Questions and answers on a minibinder for acyl carrier protein

The target is the acyl carrier protein from Cyanophyceae; the sequence shown may be one domain of it.

Target sequence: MSEQAKINETVQDIVLDCIQEVTTQGWGRIQIEQGAAANILAGGGYIDSLGLTSLLIAIEQDIEAELGFTMNLTSTITEITPSSTNPLATVGSLTDYIVDCIHNATVCGGV

Starting binder sequence: MLRKLSRKERRQVRFRLYRRVAEPLKRAMAEAGLYIDDAEGFSMFVSVYKKIIREYRDELFEKYDTPEEAIAEIDNLDFEEDIERYLRLLRQ

This is the structural model for those sequences.
Amino acid sequence: MSEQAKINETVQDIVLDCIQEVTTQGWGRIQIEQGAAANILAGGGYIDSLGLTSLLIAIEQDIEAELGFTMNLTSTITEITPSSTNPLATVGSLTDYIVDCIHNATVCGGV
Amino acid sequence: MLRKLSRKERRQVRFRLYRRVAEPLKRAMAEAGLYIDDAEGFSMFVSVYKKIIREYRDELFEKYDTPEEAIAEIDNLDFEEDIERYLRLLRQ
Repeated sequence: MSEQAKINETVQDIVLDCIQEVTTQGWGRIQIEQGAAANILAGGGYIDSLGLTSLLIAIEQDIEAELGFTMNLTSTITEITPSSTNPLATVGSLTDYIVDCIHNATVCGGV
Repeated sequence: MLRKLSRKERRQVRFRLYRRVAEPLKRAMAEAGLYIDDAEGFSMFVSVYKKIIREYRDELFEKYDTPEEAIAEIDNLDFEEDIERYLRLLRQ
């Protein structure tokens, strides 16, 4: 398995695990049975802004702990525009966004 | 060192900490006229929230060998002083 594929799997697992904990702790209700296709914001409002913030912080902390990368996911909430691709739409879109951020830091980082 | 908490156990502890900080922070901000449903209020909330959470996280993971003990400690903590301190710092 390639380095990129391992990172993608790890990030998706972290996202899914954090979403499961959000639901368990009563911060929202997100169905994760569809894996990458599972809706975060694309569906009918199952998580409020506080729950979403807490989800993103949990993901940031697990990414740092497991992969050693520091990132600011909570800024994506304030940058959403009507016409842009929303990284918070699904598990897959969030996973892809995080993986892309890690890839750019790995390839372009070091300064 | 006591038993190291698992990733799942650390997540349980973190989400309880999040809950215990979030409500008093939201209340303190509302008293100052700042609401998390607008951009200024949300940005300030996130900044203070993350700072407080980071301050307590590592101690809680190291001090206790079960998530139940760490959660019991979180339930007895008082975050209002930290909230007022960080809100003051952001507002200059």

Structures and outcomes alike are computed, not measured: a model predicts each interface and scores how binding should change.

Q: The starting binder is the first working design, the one each mutant is compared with. What happens when R7I + R19N on its helix 1 are combined with K50E on its helix 2?

A: The mutant is a far poorer predicted binder, so the working design stays as it is. R7 packs against the target's E66 and forms a salt bridge with it; I7 keeps only the packing. R19 makes a side-chain H-bond to the backbone of target Q25 and packs on W27, while N19 hardly reaches Q25. K50 has a salt bridge with target E60 and H-bonds to N72 and T74; E50 keeps only its packing on I57. Losing three positive charges beside an acidic surface probably hurts, though the edits can't be separated.

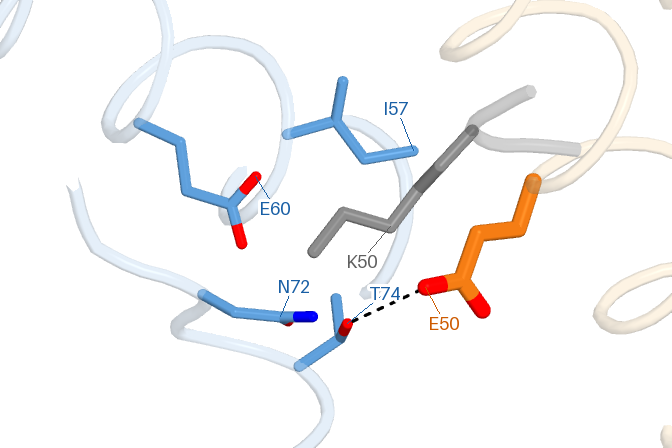
Close-up of K50E, with the old side chain gray, the new one orange and target residues I57, E60, N72 and T74 blue. Dashes in these pictures mark polar contacts in a single prediction; the description keeps to bonds found in a majority of the models.

Q: What does R19L + F45N do, with one edit on helix 1 and the other on helix 2?

A: This mutant ranks worse, and neither edit is kept. L19 still packs on the target's W27 but can't replace the H-bond to the Q25 backbone. F45 packs on target L50; N45 leaves it and only grazes T53. Elsewhere, binder R14 and Y18 lose H-bonds to target Q61, while R10 gains a salt bridge with E66. A likely factor is that polar asparagine is a poor partner for greasy L50, but the two edits are tested together.

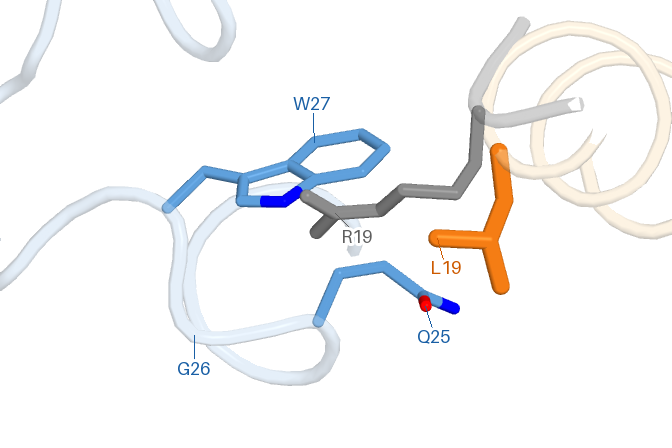
Close-up of R19L, with target residues Q25, G26 and W27 drawn.

Q: And R19G + R57S, again one edit on each of these helices?

A: Predicted binding is weaker, and the working design is unchanged. G19 has only slight contact with the target's W27 and no H-bond to Q25. R57 had little contact with target Q61 to begin with, and S57 has none. Binder F15 trades packing on S54 for packing on C18. Glycine has no side chain to fill the place of arginine, which may explain much of the drop, though R57S is not ruled out.

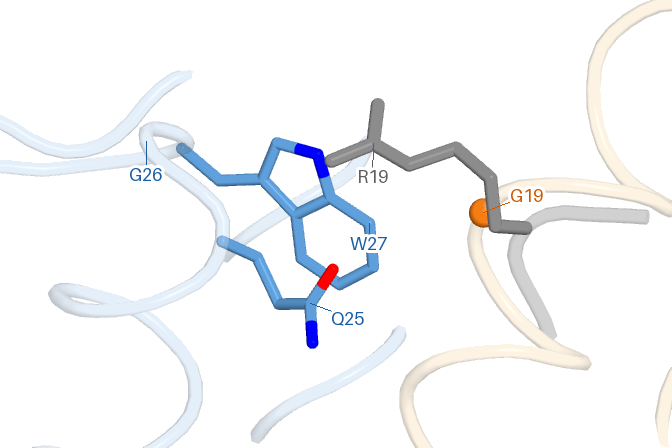
Close-up of R19G, with target residues Q25, G26 and W27 drawn.

Q: How does R11D + Y49L compare, with R11 on helix 1 and Y49 on helix 2?

A: It ranks about level with the working design, which is retained. R11 packs on the target's D17, C18 and E21 and forms salt bridges with D17 and D62; D11 instead places a negative charge near D62. Y49 packs on T53 and I57 and H-bonds to S54, whereas L49 keeps only I57. Binder R7 picks up a salt bridge with D17. That new charge pairing may offset some of the losses.

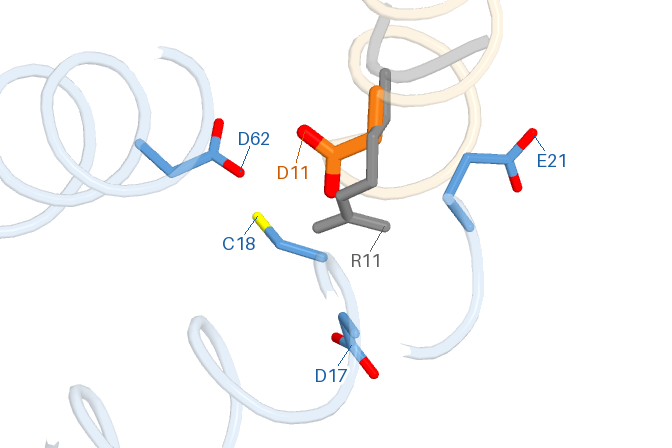
Close-up of R11D, with target residues D17, C18, E21 and D62 drawn.

Q: What follows from I36E in a loop together with F42Y + F45Y on helix 2?

A: The mutant is a poorer predicted binder and is set aside. Yet its contacts look largely intact. Y42 still packs on the target's I77 and T78 and adds an H-bond to T53, Y45 still packs on L50, and residue 36 has only marginal contact with S49 before and after. Binder K26 gains packing on L50, while F15 loses S54. These contacts don't explain the result.

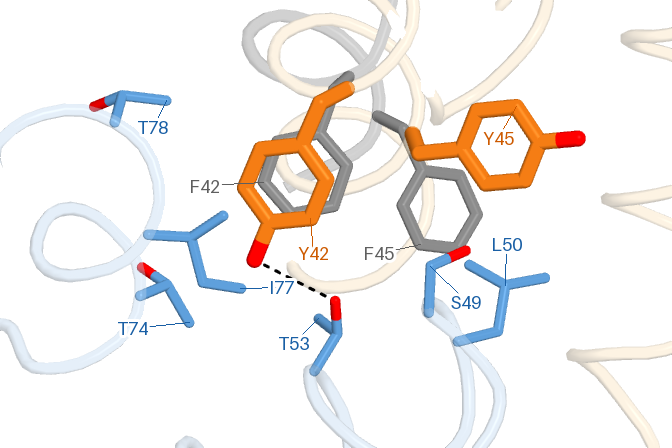
Close-up of F42Y and F45Y, with target residues S49, L50, T53, T74, I77 and T78 drawn.

Q: Four edits come together in Y18I + I36D + V46L + K50I: one on helix 1, one in the loop and two on helix 2. Where does that mutant land?

A: Predicted affinity is essentially unchanged, and the working design stays. The whole binder shifts on the target. Y18 gives up S54, I57, A58 and an H-bond to Q61; I18 packs on W27 and L50. L46 moves from T74 to T53. I50 loses the salt bridge with E60 and both H-bonds but packs on T53 and T74. Residue 36 remains marginal. R7 gains a salt bridge with target D17 as R11 loses its own with D62. Gains and losses may cancel, but the shift prevents judging any single edit.

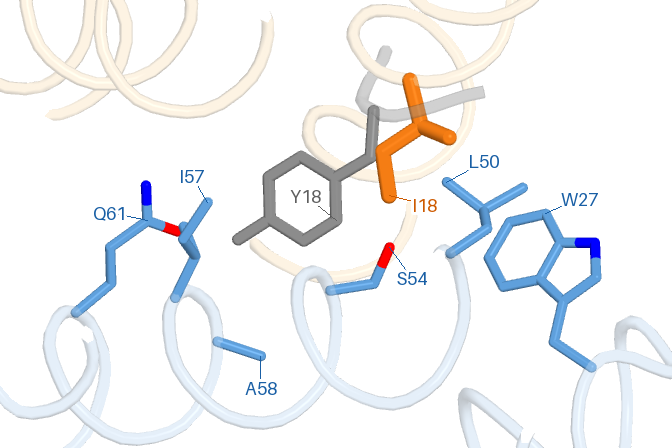
Close-up of Y18I, with target residues W27, L50, S54, I57, A58 and Q61 drawn.

Q: What about R7E + K50Y, on helix 1 and helix 2?

A: Predicted binding is far weaker, and neither edit is carried forward. E7 puts a negative charge near the target's E66, where R7 had a salt bridge. Y50 keeps packing on I57 but loses the salt bridge with E60 and the H-bonds to N72 and T74. Binder I36 gains S49 and L50, while R14 loses its H-bond to Q61. Repulsion between E7 and E66 is a plausible cause, with K50Y a possible contributor.

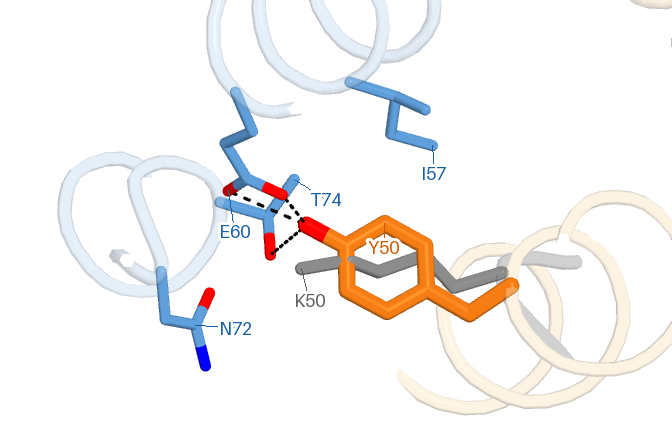
Close-up of K50Y, with target residues I57, E60, N72 and T74 drawn.

Q: L5G + S6P changes two neighboring residues in the loop before helix 1. Does that matter?

A: The mutant ranks better and becomes the working design, so G5 and P6 are carried forward. Neither position touches the target before or after. Elsewhere, the R14 side chain gains an H-bond to the backbone of target A58, K26 packs on L50 and K50 on T74, while F15 loses S54. Any benefit must be indirect, and the contacts don't show how it arises.

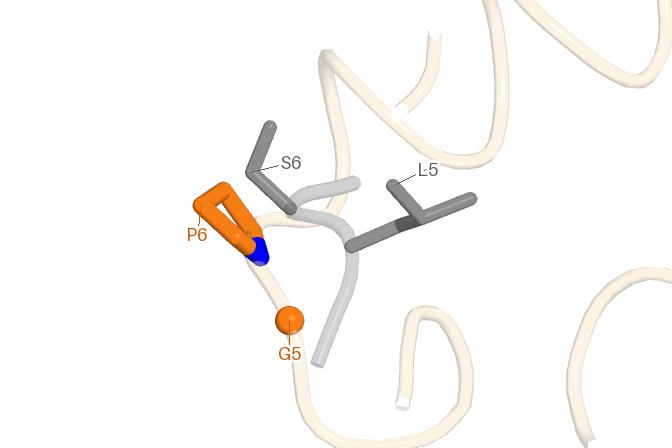
Close-up of L5G and S6P, with no target residue close enough to be drawn.

Q: On this background, what does R19F + K26Y + F45H do, with two edits on helix 1 and one on helix 2?

A: It is a much poorer predicted binder, and the working design holds. F19 packs on the target's Q25 and W27 but loses the H-bond to the Q25 backbone. Y26 and H45 each retain only slight contact with L50, and H45 also leaves T53. R14 loses its H-bond to the A58 backbone. Weaker packing around nonpolar L50 and the missing H-bond probably both count, in unknown proportion.

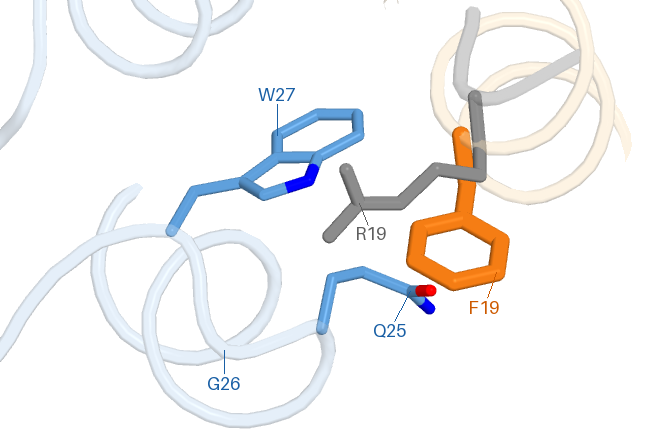
Close-up of R19F, with target residues Q25, G26 and W27 drawn.

Q: How does R7Y + R19M fare, with both edits on helix 1?

A: Predicted affinity is far lower, so both edits are dropped. Y7 packs on the target's E66, as R7 does here. M19 packs on Q25 and W27 without the H-bond to the Q25 backbone. R14 loses its H-bonds to Q61 and the A58 backbone, although R11 gains a salt bridge with E21. Tyrosine has no positive charge to offer the acidic E66, which may be part of the answer.

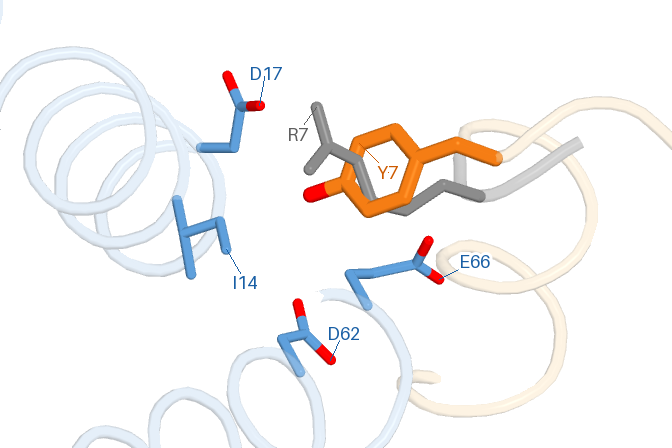
Close-up of R7Y, with target residues I14, D17, D62 and E66 drawn.

Q: What changes with R14S + Y18M on helix 1, Y35S in a loop and R91L on helix 4?

A: This is a better predicted binder and the new working design, keeping all four edits. R14 loses its salt bridge with the target's D62, its packing on Q61 and its H-bond to the A58 backbone; S14 keeps an H-bond to Q61. Y18 loses W27, A58 and an H-bond to Q61, while M18 packs on S54 and I57. Positions 35 and 91 touch nothing on the target. F15 regains S54, F42 adds S49 and V46 adds T53. Flexible, nonpolar methionine may suit this patch, but the contacts don't settle which edit helps.

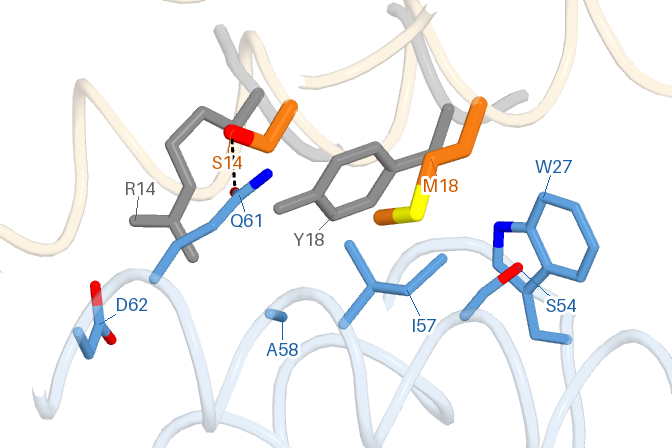
Close-up of Y18M and R14S, with target residues W27, S54, I57, A58, Q61 and D62 drawn.

Q: And R19W + A22R on helix 1 with V46L + R57E on helix 2?

A: The mutant ranks worse and is not adopted. W19 packs on the target's W27 but lacks the H-bond to the Q25 backbone. R22 keeps L50 and adds W27, L46 holds on to T53 and T74, and E57 keeps an H-bond to Q61 while losing its packing there. Binder Y49 also loses L50 and its H-bond to S54. The lost H-bonds are a reasonable suspect, though four edits are mixed here.

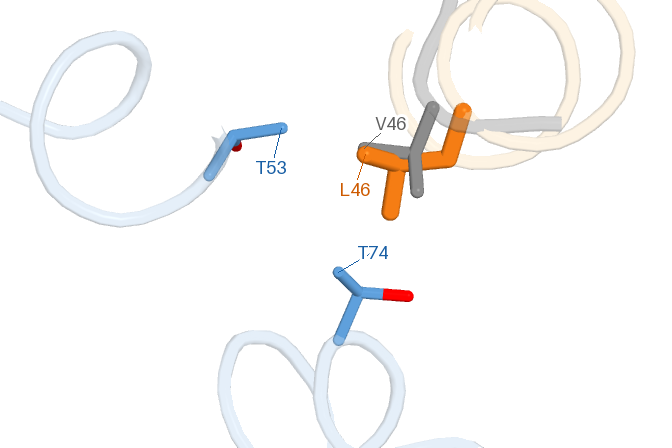
Close-up of V46L, with target residues T53 and T74 drawn.

Q: What is the effect of E23D on helix 1 combined with F42K + R57A on helix 2?

A: Predicted binding is stronger, and all three edits join the working design. Position 23 has no target contact either way. K42 keeps packing on the target's I77 but leaves S49 and T78. A57 has only slight contact with Q61, where R57 packed and H-bonded. Meanwhile M18 reaches W27, R19 adds a further H-bond to Q25 and K26 packs on L50, though F15 loses S54. Lysine's long carbon chain can still cover I77, but the contacts don't identify the source of the gain.

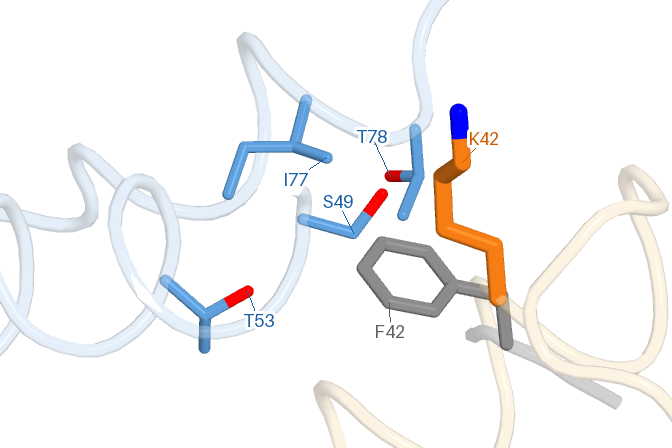
Close-up of F42K, with target residues S49, T53, I77 and T78 drawn.

Q: Y49L returns, now paired with R11H on helix 1. How does this mutant compare?

A: It ranks better, and H11 and L49 enter the working design. H11 keeps packing on the target's D17 and C18 and swaps two salt bridges for an H-bond to D62. L49 packs on T53 only, giving up L50, S54, I57 and an H-bond to S54. Nearby, R10 gains a salt bridge with D62 and R7 packs on D17. Histidine can pair with an acid without the repulsion expected of aspartate, which may help explain why this pair does better than R11D + Y49L, though the backgrounds differ.

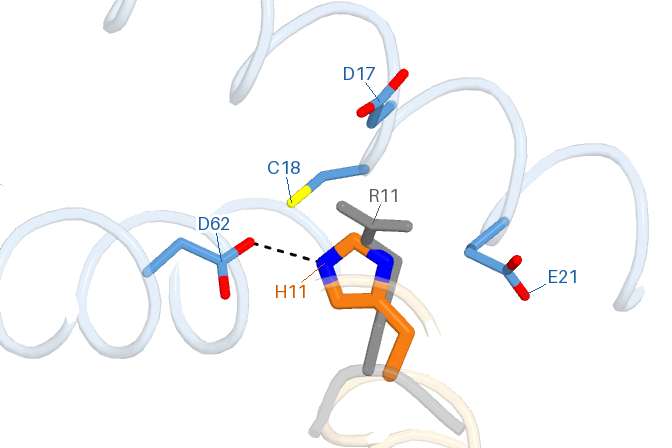
Close-up of R11H, with target residues D17, C18, E21 and D62 drawn.

Q: What does R7H + K26V do, with both edits on helix 1?

A: It is a far poorer predicted binder, and the working design is kept. R7 now packs on the target's I14, D17 and D62 and has salt bridges with D17 and E66. H7 keeps only packing on D62 and an H-bond to E66. K26 had marginal contact with L50, and V26 has none. Histidine is shorter and less reliably charged than arginine, which probably matters among these acids.

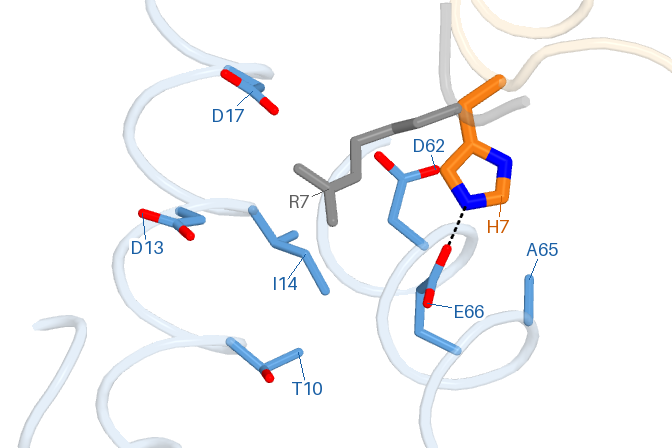
Close-up of R7H, with target residues T10, D13, I14, D17, D62, A65 and E66 drawn.

Q: And R7Y + F45Y, on helix 1 and helix 2?

A: Predicted affinity falls a long way, and neither edit is retained. Y7 packs on the target's I14, D62 and E66 but makes no salt bridge. Y45 has only slight contact with L50, where F45 packs. R10 also loses its salt bridge with D62, and I53 loses I57. The missing charge at position 7 is a likely contributor, with F45Y perhaps adding to it.

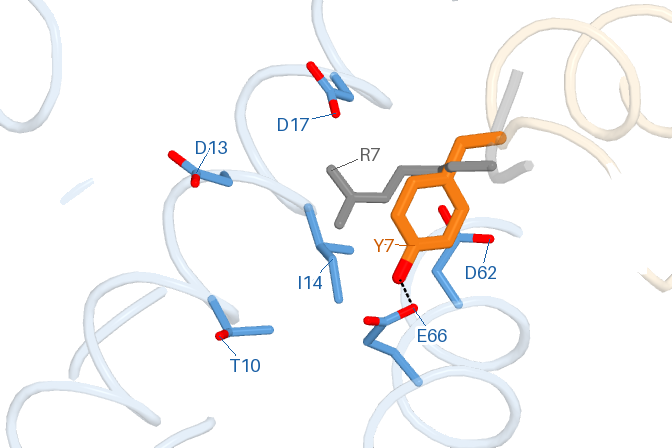
Close-up of R7Y in the mutant with F45Y, with target residues T10, D13, I14, D17, D62 and E66 drawn.

Q: What if R7Y is paired with A22Y instead, also on helix 1?

A: This mutant ranks far worse, leaving the working design in place. Y7 packs on the target's I14, D17, D62 and E66 and H-bonds to D17, yet both salt bridges are gone. Y22 still packs on L50. R10 loses its salt bridge with D62, and L49 loses T53. Good packing at position 7 seems unable to stand in for positive charge, though A22Y may also cost something.

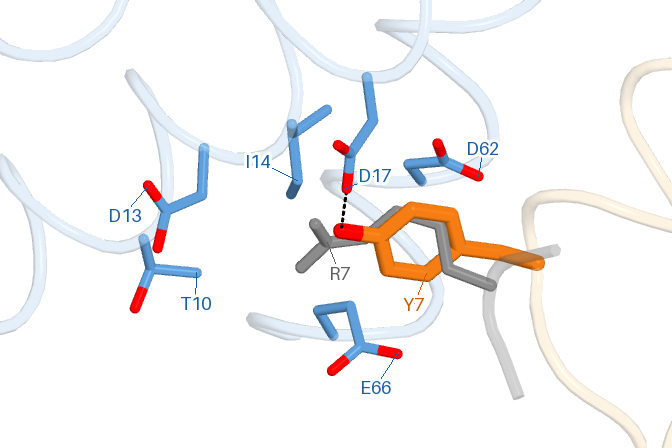
Close-up of R7Y in the mutant with A22Y, with target residues T10, D13, I14, D17, D62 and E66 drawn.

Q: Which design is best overall?

A: It is the working design left after that last comparison, carrying L5G + S6P + R11H + R14S + Y18M + E23D + Y35S + F42K + Y49L + R57A + R91L. It ranks far better than the starting binder.

Final binder sequence: MLRKGPRKERHQVSFRLMRRVADPLKRAMAEAGLSIDDAEGKSMFVSVLKKIIREYADELFEKYDTPEEAIAEIDNLDFEEDIERYLRLLLQ

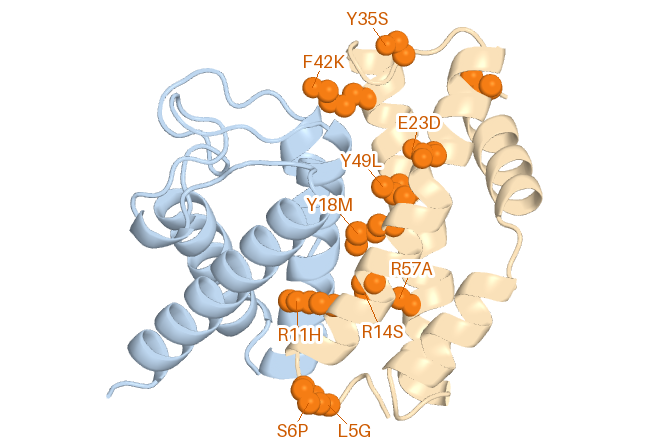
The whole final complex, with the target pale blue, the binder pale orange and the side chains that differ from the start shown as orange spheres.

Q: What does this target want from a binder?

A: The predictions favor positive charge facing the target's acidic D17, D62 and E66. Arginine at position 7 is the clearest case: every mutant that replaces it, with I, E, Y or H, ranks far worse, always alongside another edit. Position 11 is more tolerant, and histidine is part of a better mutant there.

They also favor arginine at position 19, which H-bonds to the Q25 backbone and packs on W27. Replacements with N, L, G, F, M and W all lose that H-bond and all appear in poorer mutants, so packing alone seems insufficient.

Around L50, the predictions favor a nonpolar aromatic at position 45 and small alanine at 22. Every mutant changing either one ranks worse, though never in isolation. Methionine at 18, lysine at 42 and leucine at 49 all belong to improved combinations, so fewer contacts at a site need not mean weaker predicted binding. Position 50 is less certain: lysine pairs with E60, but isoleucine appears in a mutant that ranks level.

What to avoid, on these predictions, is negative or uncharged side chains at position 7, loss of the arginine at 19, and polar replacements at 45. Positions away from the target deserve attention too, since L5G + S6P improves the ranking without touching it.